A binder at this site had to cover a small group of greasy side chains while also accommodating an amide and charges of both signs close by. Polar groups pay a price when they lose their water, so whatever lay over the site needed to offer them suitable partners. The target was a DUF4333 domain-containing protein from Deinococcus, possibly a single domain of it, and the binder was a nanobody (VHH).

Target sequence: MTRPHLLLLLPCLLLTACKRGEVSDTDRQQTIQTQAIRYVQIAQVAAVNAFAEQGQKALPPTPCDDPMFGLKPGRVFTVQSCTLRTDDRGQATVAATFKEGFAVLGDAQGVRVVPEGDLPPLN

Starting nanobody: QVQLVETGGGLVQAGGSLRLSCAASGRSLSHFSMAWFRQAPGTEREFVALINLFEDAYYADSVKGRFVISRDNDKNMAYLQMNSLKSEDTAIYYCGAVLKPNPPVRGLEKKVHYWGQGTQVTVSS

Here is the predicted structure of the unmutated complex.
């Protein structure tokens, strides 16, 4: 007589591992937006730091890929557009759109996903 | 204004390990690239390790494979885990905060905006 109870436990472990793929896809979608938010957070920091380094002079609307900022996008999202500026006090605003179908706004209230139509003009 | 305070230095035997900590106040460390430097008596301060805002880590050849830089943004701390210590690792260790998100390692010392006051590490034979 073999040990049937061991075999029953093994299928349960395999079923848990098999479902990991669906959890990973959900986590991957959440990761895409989280990484895009982090990218905009870093862009906002870069704008504030550039303001300080330039003698506290407001930055005009500038593409985020300007070499002065030293930004690099992650691998899981594709930047469609990204513009940043600062006001006279060094408050940075970053407006970005992504090919994955969302936009991210960074301003004084923080960094958040927004509808593309809600992005402010930065001119 | 950012203040950086290093802790975790001390006397350790060759082959031993230490973990240095760099506590920040004033601003979040998550907004800086963080670096460690060291200076032995009579020498220039030298690069040890860098972790940039994208979580990429870089090391001097003399410490590669033995030292690990890390950060904990929730605790506003940066760390340097030092393993397999040698007498040549004896120095004052400094943490530094860099404004650039992805700075090159060459010339990094001159780009450090905030410095800690340092912590002594002494590795005895």
């Amino acid at each position: 007589m073999t040990r049937p109870h061991l075999l029953l436990l093994l299928p349960c472990l395999l079923l848990t591992a098999c479902k990991r793929g669906e959890v990973s896809d959900t986590d991957r979608q959440q990761t895409i937006q989280t990484q895009a938010i982090r990218y905009v957070q870093i862009a906002q920091v870069a704008a504030v730091n550039a303001f300080a380094e330039q003698g506290q002079k407001a930055l005009p609307p500038t593409p985020c890929d300007d070499p002065m900022f030293g930004l690099k996008p992650g691998r899981v999202f594709t930047v469609q557009s990204c513009t940043l500026r600062t006001d006279d006090r060094g408050q940075a605003t970053v407006a970005a759109t992504f090919k994955e179908g969302f936009a991210v706004l960074g301003d004084a209230q923080g960094v958040r996903v927004v509808p593309e139509g809600d992005l402010p003009p930065l001119n | 204004q950012v203040q950086l305070v290093e802790t975790g230095g001390g006397l350790v035997q060759a082959g031993g390990s230490l973990r240095l900590s760099c506590a920040a106040s004033g601003r979040s460390l998550s907004h800086f690239s963080m670096a460690w430097f060291r200076q032995a008596p009579g020498t220039e301060r030298e690069f040890v390790a860098l972790i940039n805002l994208f979580e990429d880590a870089y090391y001097a050849d003399s410490v590669k494979g033995r030292f690990v830089i890390s950060r904990d943004n929730d605790k506003n701390m940066a760390y340097l885990q030092m393993n397999s210590l040698k007498s040549e690792d004896t120095a004052i260790y400094y943490c530094g905060a860099v404004l650039k998100p992805n700075p090159p390692v060459r010339g990094l010392e001159k780009k450090v905006h905030y410095w800690g006051q340092g912590t002594q590490v002494t590795v005895s034979s």

All structures and verdicts on binding here came from computation, and none was checked by experiment. Residues are numbered sequentially along each chain, not by an antibody scheme.

On the target, Arg38, Ile42, Val45, Ala46, Asn49, Ala52, Glu53, Met68 and Phe69 lay in helices, and Gly70, Leu71 and Lys72 in a loop. In the starting model, the binder's His31 in CDR1 rested on the target's Val45. From CDR2, Leu53 and Phe54 covered Ile42, Phe54 also reached Leu71 and Lys72, and Asp56 formed a salt bridge with Lys72. From CDR3, Pro101 sat on Ile42, while Leu99 lay against Asn49 and Glu53 and hydrogen-bonded to Asn49 through its backbone. Its neighbor Lys100 paired with Glu53 and donated a hydrogen bond to the backbone of Met68.

Each mutant was made from the best design at the time, called the parent sequence, and compared with it.

L99I, in CDR3, was a poorer predicted binder than the starting design and was dropped. Leucine had lain across the target's Asn49 and Glu53, but with isoleucine the nanobody could not be placed reliably, so there were no new contacts to compare. Isoleucine branches right beside the backbone, which may have been awkward where the main chain itself bonded to Asn49.

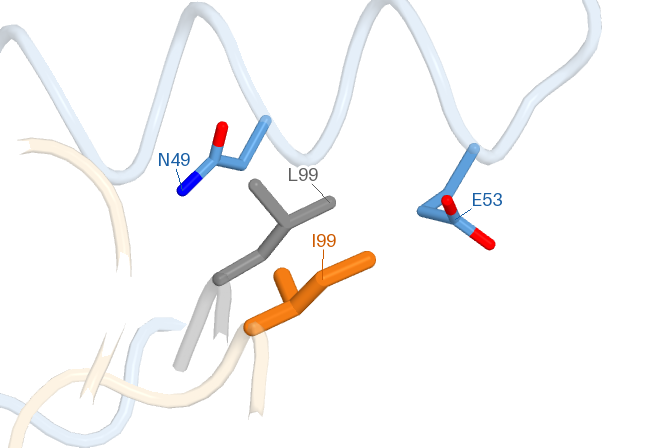
L99I beside the target's Asn49 and Glu53, with the old side chain in gray, the new one in orange and target residues in blue. Only one of the repeated predictions is pictured each time, with dashes for its possible hydrogen bonds; the text counts only contacts that most of the models share.

F32L in CDR1 together with F54Y in CDR2 ranked better, and this mutant became the parent sequence. Neither residue at position 32 had a lasting contact with the target. Tyr54 kept phenylalanine's packing against the target's Ile42 and Lys72, gave up Leu71, and added a hydrogen bond to the Lys72 backbone. The binder's His31 also gained a backbone hydrogen bond to Asn49. A ring tipped with a hydroxyl plausibly suited this border between a greasy surface and a loop backbone, although the two replacements were not tested separately.

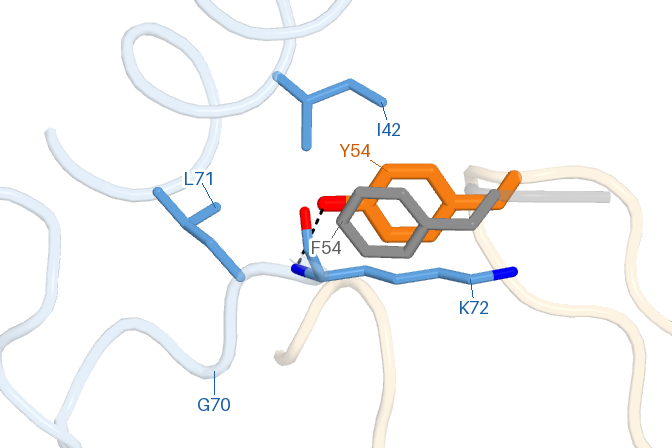
F54Y with the target's Ile42, Gly70, Leu71 and Lys72.

L99M made no real difference to predicted binding and was not kept. Methionine reproduced leucine's packing on the target's Asn49 and Glu53, along with the backbone hydrogen bond. Like leucine, it is unbranched at the beta carbon, which fitted the idea that shape near the main chain mattered here.

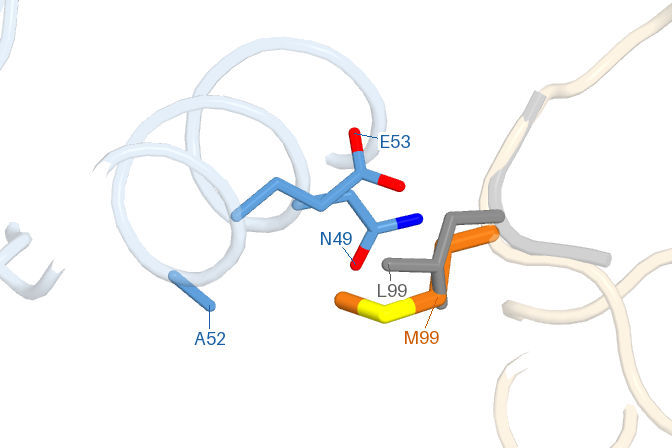
L99M with the target's Asn49, Ala52 and Glu53.

D56Q, in CDR2, was expected to reduce affinity greatly and was discarded. Aspartate's salt bridge with the target's Lys72 gave way to a hydrogen bond from the neutral amide. Glutamine still reached the lysine, so the missing negative charge was the likely cause.

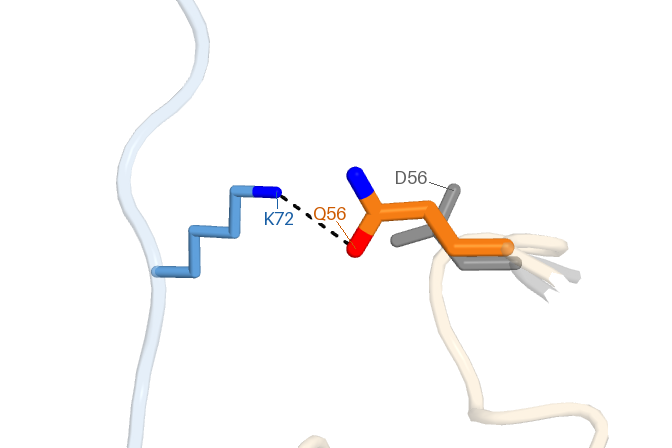
D56Q next to the target's Lys72.

The mutant combining R27N in CDR1 with K100A in CDR3 was predicted to bind worse, so the parent sequence stayed. In the parent's model, Arg27 had hydrogen-bonded to the target's Asn49, whereas the shorter asparagine found no stable partner. Ala100 lost lysine's bond to the Met68 backbone and only grazed Val45 and Asn49, and the binder's Leu99 lost its backbone bond to Asn49. New packing of the binder's Leu53 on Val45 and Pro101 on Ala46 apparently did not compensate. Either replacement, or both, could have been responsible.

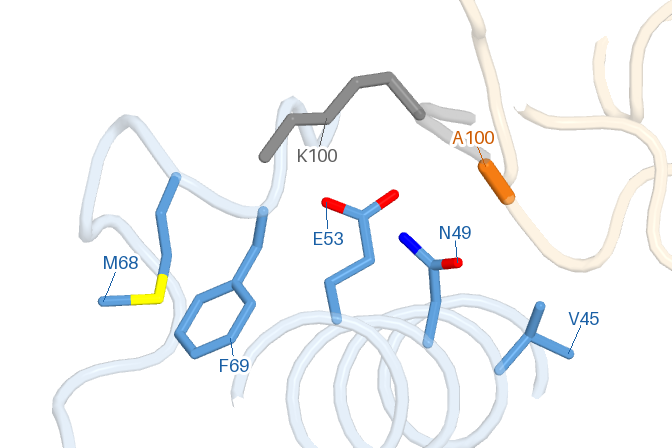
K100A among the target's Val45, Asn49, Glu53, Met68 and Phe69.

R27Y gave a better predicted binder and was carried forward. Tyrosine hydrogen-bonded to the target's Asn49 just as arginine had, so the contacts alone did not explain the gain. One possibility was that a stiffer side chain, still long enough to reach the amide, gave up less freedom on binding.

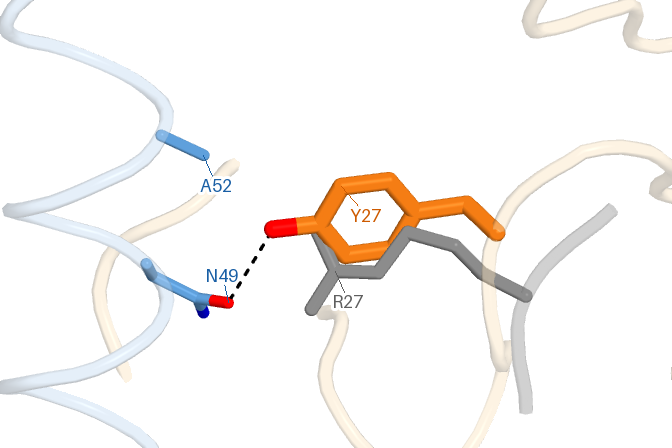
R27Y near the target's Asn49 and Ala52.

Y54W, paired with H113D in CDR3, ranked worse and was set aside. Tryptophan packed on the target's Ile42, Leu71 and Lys72 but lacked tyrosine's hydrogen bond to the Lys72 backbone. His113 had only brushed the target's Glu53, and aspartate put a second negative charge beside it. The binder's Lys100 lost its salt bridge to that glutamate, while Tyr27 gained packing on Asn49 and Leu53 on Ile42. Extra packing seemed not to repay the polar losses, though the cost could not be divided between the replacements.

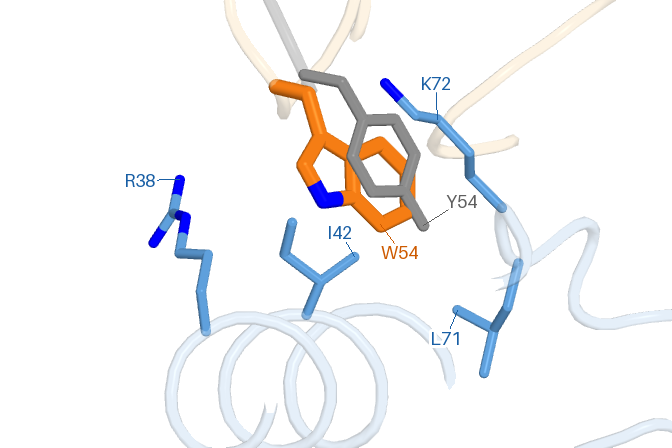
Y54W with the target's Arg38, Ile42, Leu71 and Lys72.

S28P, in CDR1, was expected to enhance affinity and joined F32L, F54Y and R27Y in the parent sequence. Neither serine nor proline made a persistent contact with the target, so the benefit was presumably indirect. Proline restricts the backbone and may have steadied the loop carrying the binder's Tyr27 and His31.

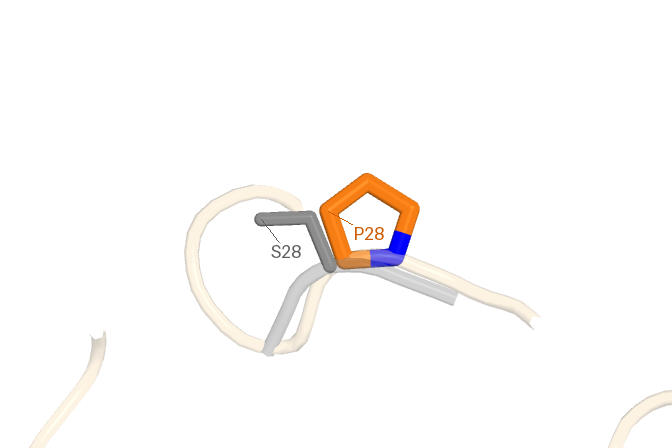
S28P, with no target residue near enough to be drawn.

D56E with L99M ranked level with the parent sequence and was not adopted. Glutamate preserved the salt bridge to the target's Lys72, methionine kept leucine's contacts, and the binder's Pro101 gained packing on Gly70. Glutamate is about the size of glutamine, so the contrast with D56Q suggested that charge mattered more than length at position 56.

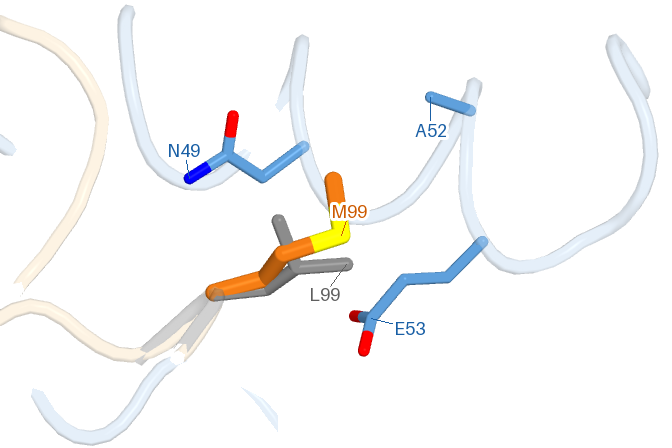
The L99M replacement of this mutant, with the target's Asn49, Ala52 and Glu53.

Combining L99M with H113D left predicted affinity essentially unchanged, and neither was retained. Met99 again held the target's Asn49 and Glu53. Asp113 turned histidine's glancing contact into a like-charge approach to Glu53, but this time the binder's Lys100 did not lose its salt bridge. Position 113 was perhaps peripheral enough for water to screen the repulsion.

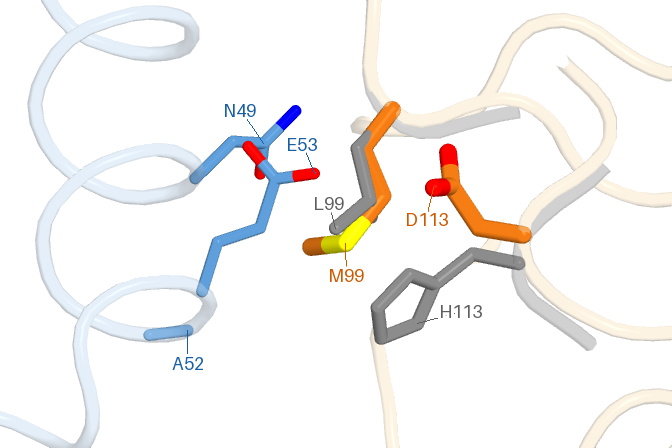
L99M and H113D, with the target's Asn49, Ala52 and Glu53.

Y54W and H113D, now made on the parent sequence containing Pro28, were predicted to bind about as well as that parent, which stayed in place. As before, tryptophan traded the bond to the target's Lys72 backbone for contact with Leu71, and Asp113 sat near Glu53. The binder's Lys100 again lost its salt bridge, and Leu53 gained packing on Ile42. The contacts did not show why the pair was tolerated this time, so its earlier penalty was best read cautiously.

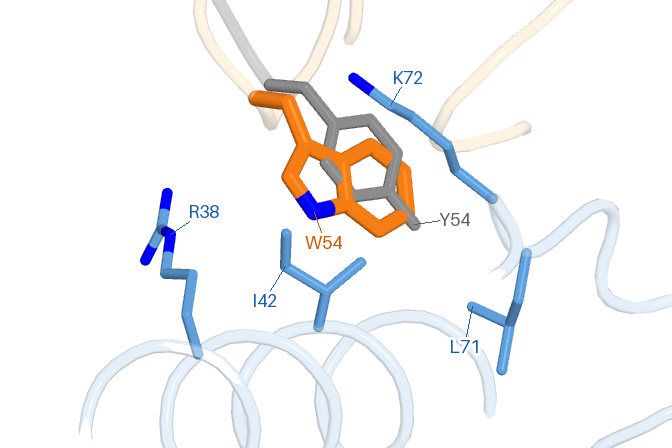
Y54W on the Pro28 background, with the target's Arg38, Ile42, Leu71 and Lys72.

L99M alone, on this same parent sequence, ranked neither better nor worse, and leucine was kept. The packing on the target's Asn49 and Glu53 and the backbone hydrogen bond all survived, so the two side chains appeared interchangeable.

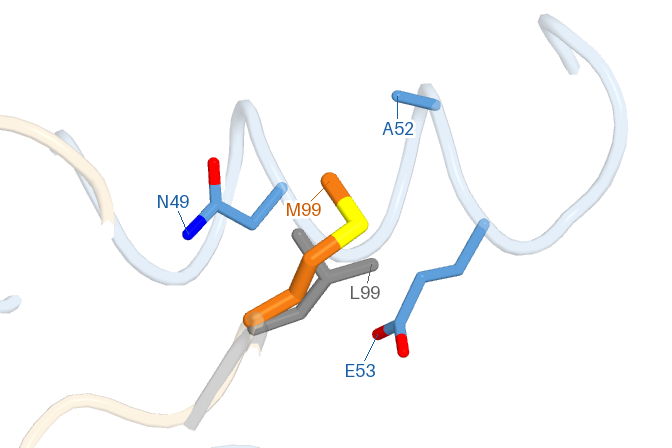
L99M on the Pro28 background, beside the target's Asn49, Ala52 and Glu53.

D56N with L99M made a poorer predicted binder and was rejected. Asparagine had only slight contact with the target's Lys72, where aspartate had formed a salt bridge. Met99 still packed on Asn49 and Glu53 but lost its backbone bond, and the binder's Tyr27 gained contact with Ala52. Because L99M alone had been neutral, the loss of charge at position 56 was the probable cause.

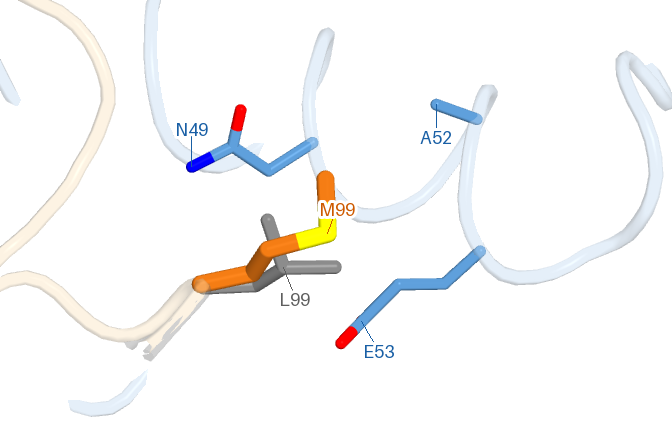
L99M from the mutant that also carried D56N, with the target's Asn49, Ala52 and Glu53.

Y54L plus L99S ranked far worse and went no further. The model settled on no trustworthy binding position, so no new contacts could be described. Leucine lacked the ring and hydroxyl that had engaged the target's Ile42 and Lys72, and serine offered little surface for Asn49 and Glu53. Weakening both ends of the site was probably too much, but the share of each replacement was unknown.

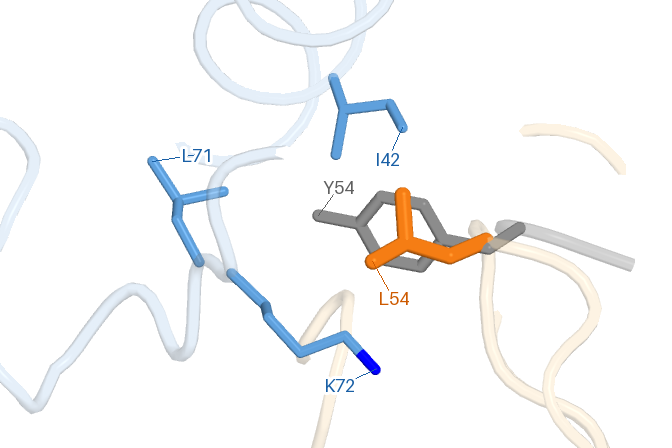
Y54L with the target's Ile42, Leu71 and Lys72.

D56P was predicted to bind much worse and was not taken up. The salt bridge to the target's Lys72 disappeared, and proline made no lasting contact in its place. It may also have distorted CDR2, but the missing charge was the feature it shared with Gln56 and Asn56.

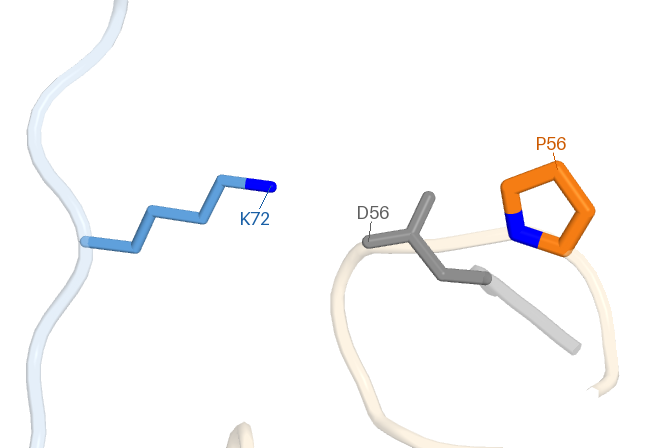
D56P and the target's Lys72.

The best design overall carried R27Y, S28P, F32L and F54Y. It ranked far better than the starting nanobody, with moderate confidence in its predicted interface. In its model, the binder's Leu53 packed on the target's Val45 and made a backbone hydrogen bond to Arg38, and the binder's Asn102 rested against Lys72.

Final nanobody: QVQLVETGGGLVQAGGSLRLSCAASGYPLSHLSMAWFRQAPGTEREFVALINLYEDAYYADSVKGRFVISRDNDKNMAYLQMNSLKSEDTAIYYCGAVLKPNPPVRGLEKKVHYWGQGTQVTVSS

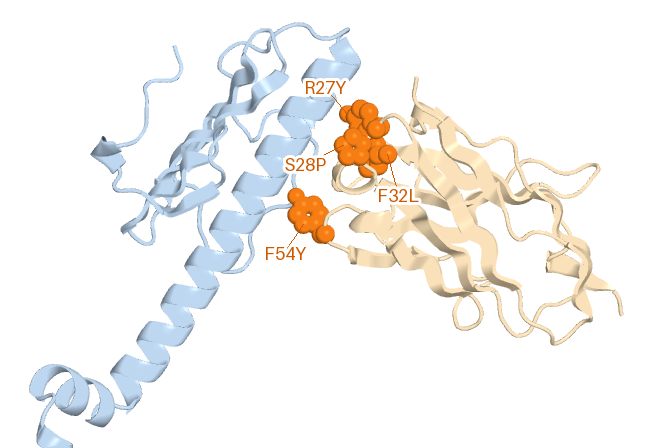
The whole final complex, with the target in pale blue, the binder in pale orange and the side chains that differ from the start as orange spheres.

The predictions most clearly favored a negative charge at binder position 56, aspartate or glutamate, facing the target's Lys72. At position 54 they favored an aromatic ring over Ile42, with tyrosine also able to bond to the Lys72 backbone. The target's Asn49 was best served by leucine or methionine at 99 and tyrosine at 27, with proline at 28 supporting from outside the interface. Lys100, which engaged Glu53 and the Met68 backbone, looked worth keeping, though it was never changed alone. The predictions argued against neutral residues at 56, isoleucine at 99, and shrinking positions 54 and 99 or 27 and 100 together, and they showed no advantage for mutants with tryptophan at 54 or aspartate at 113.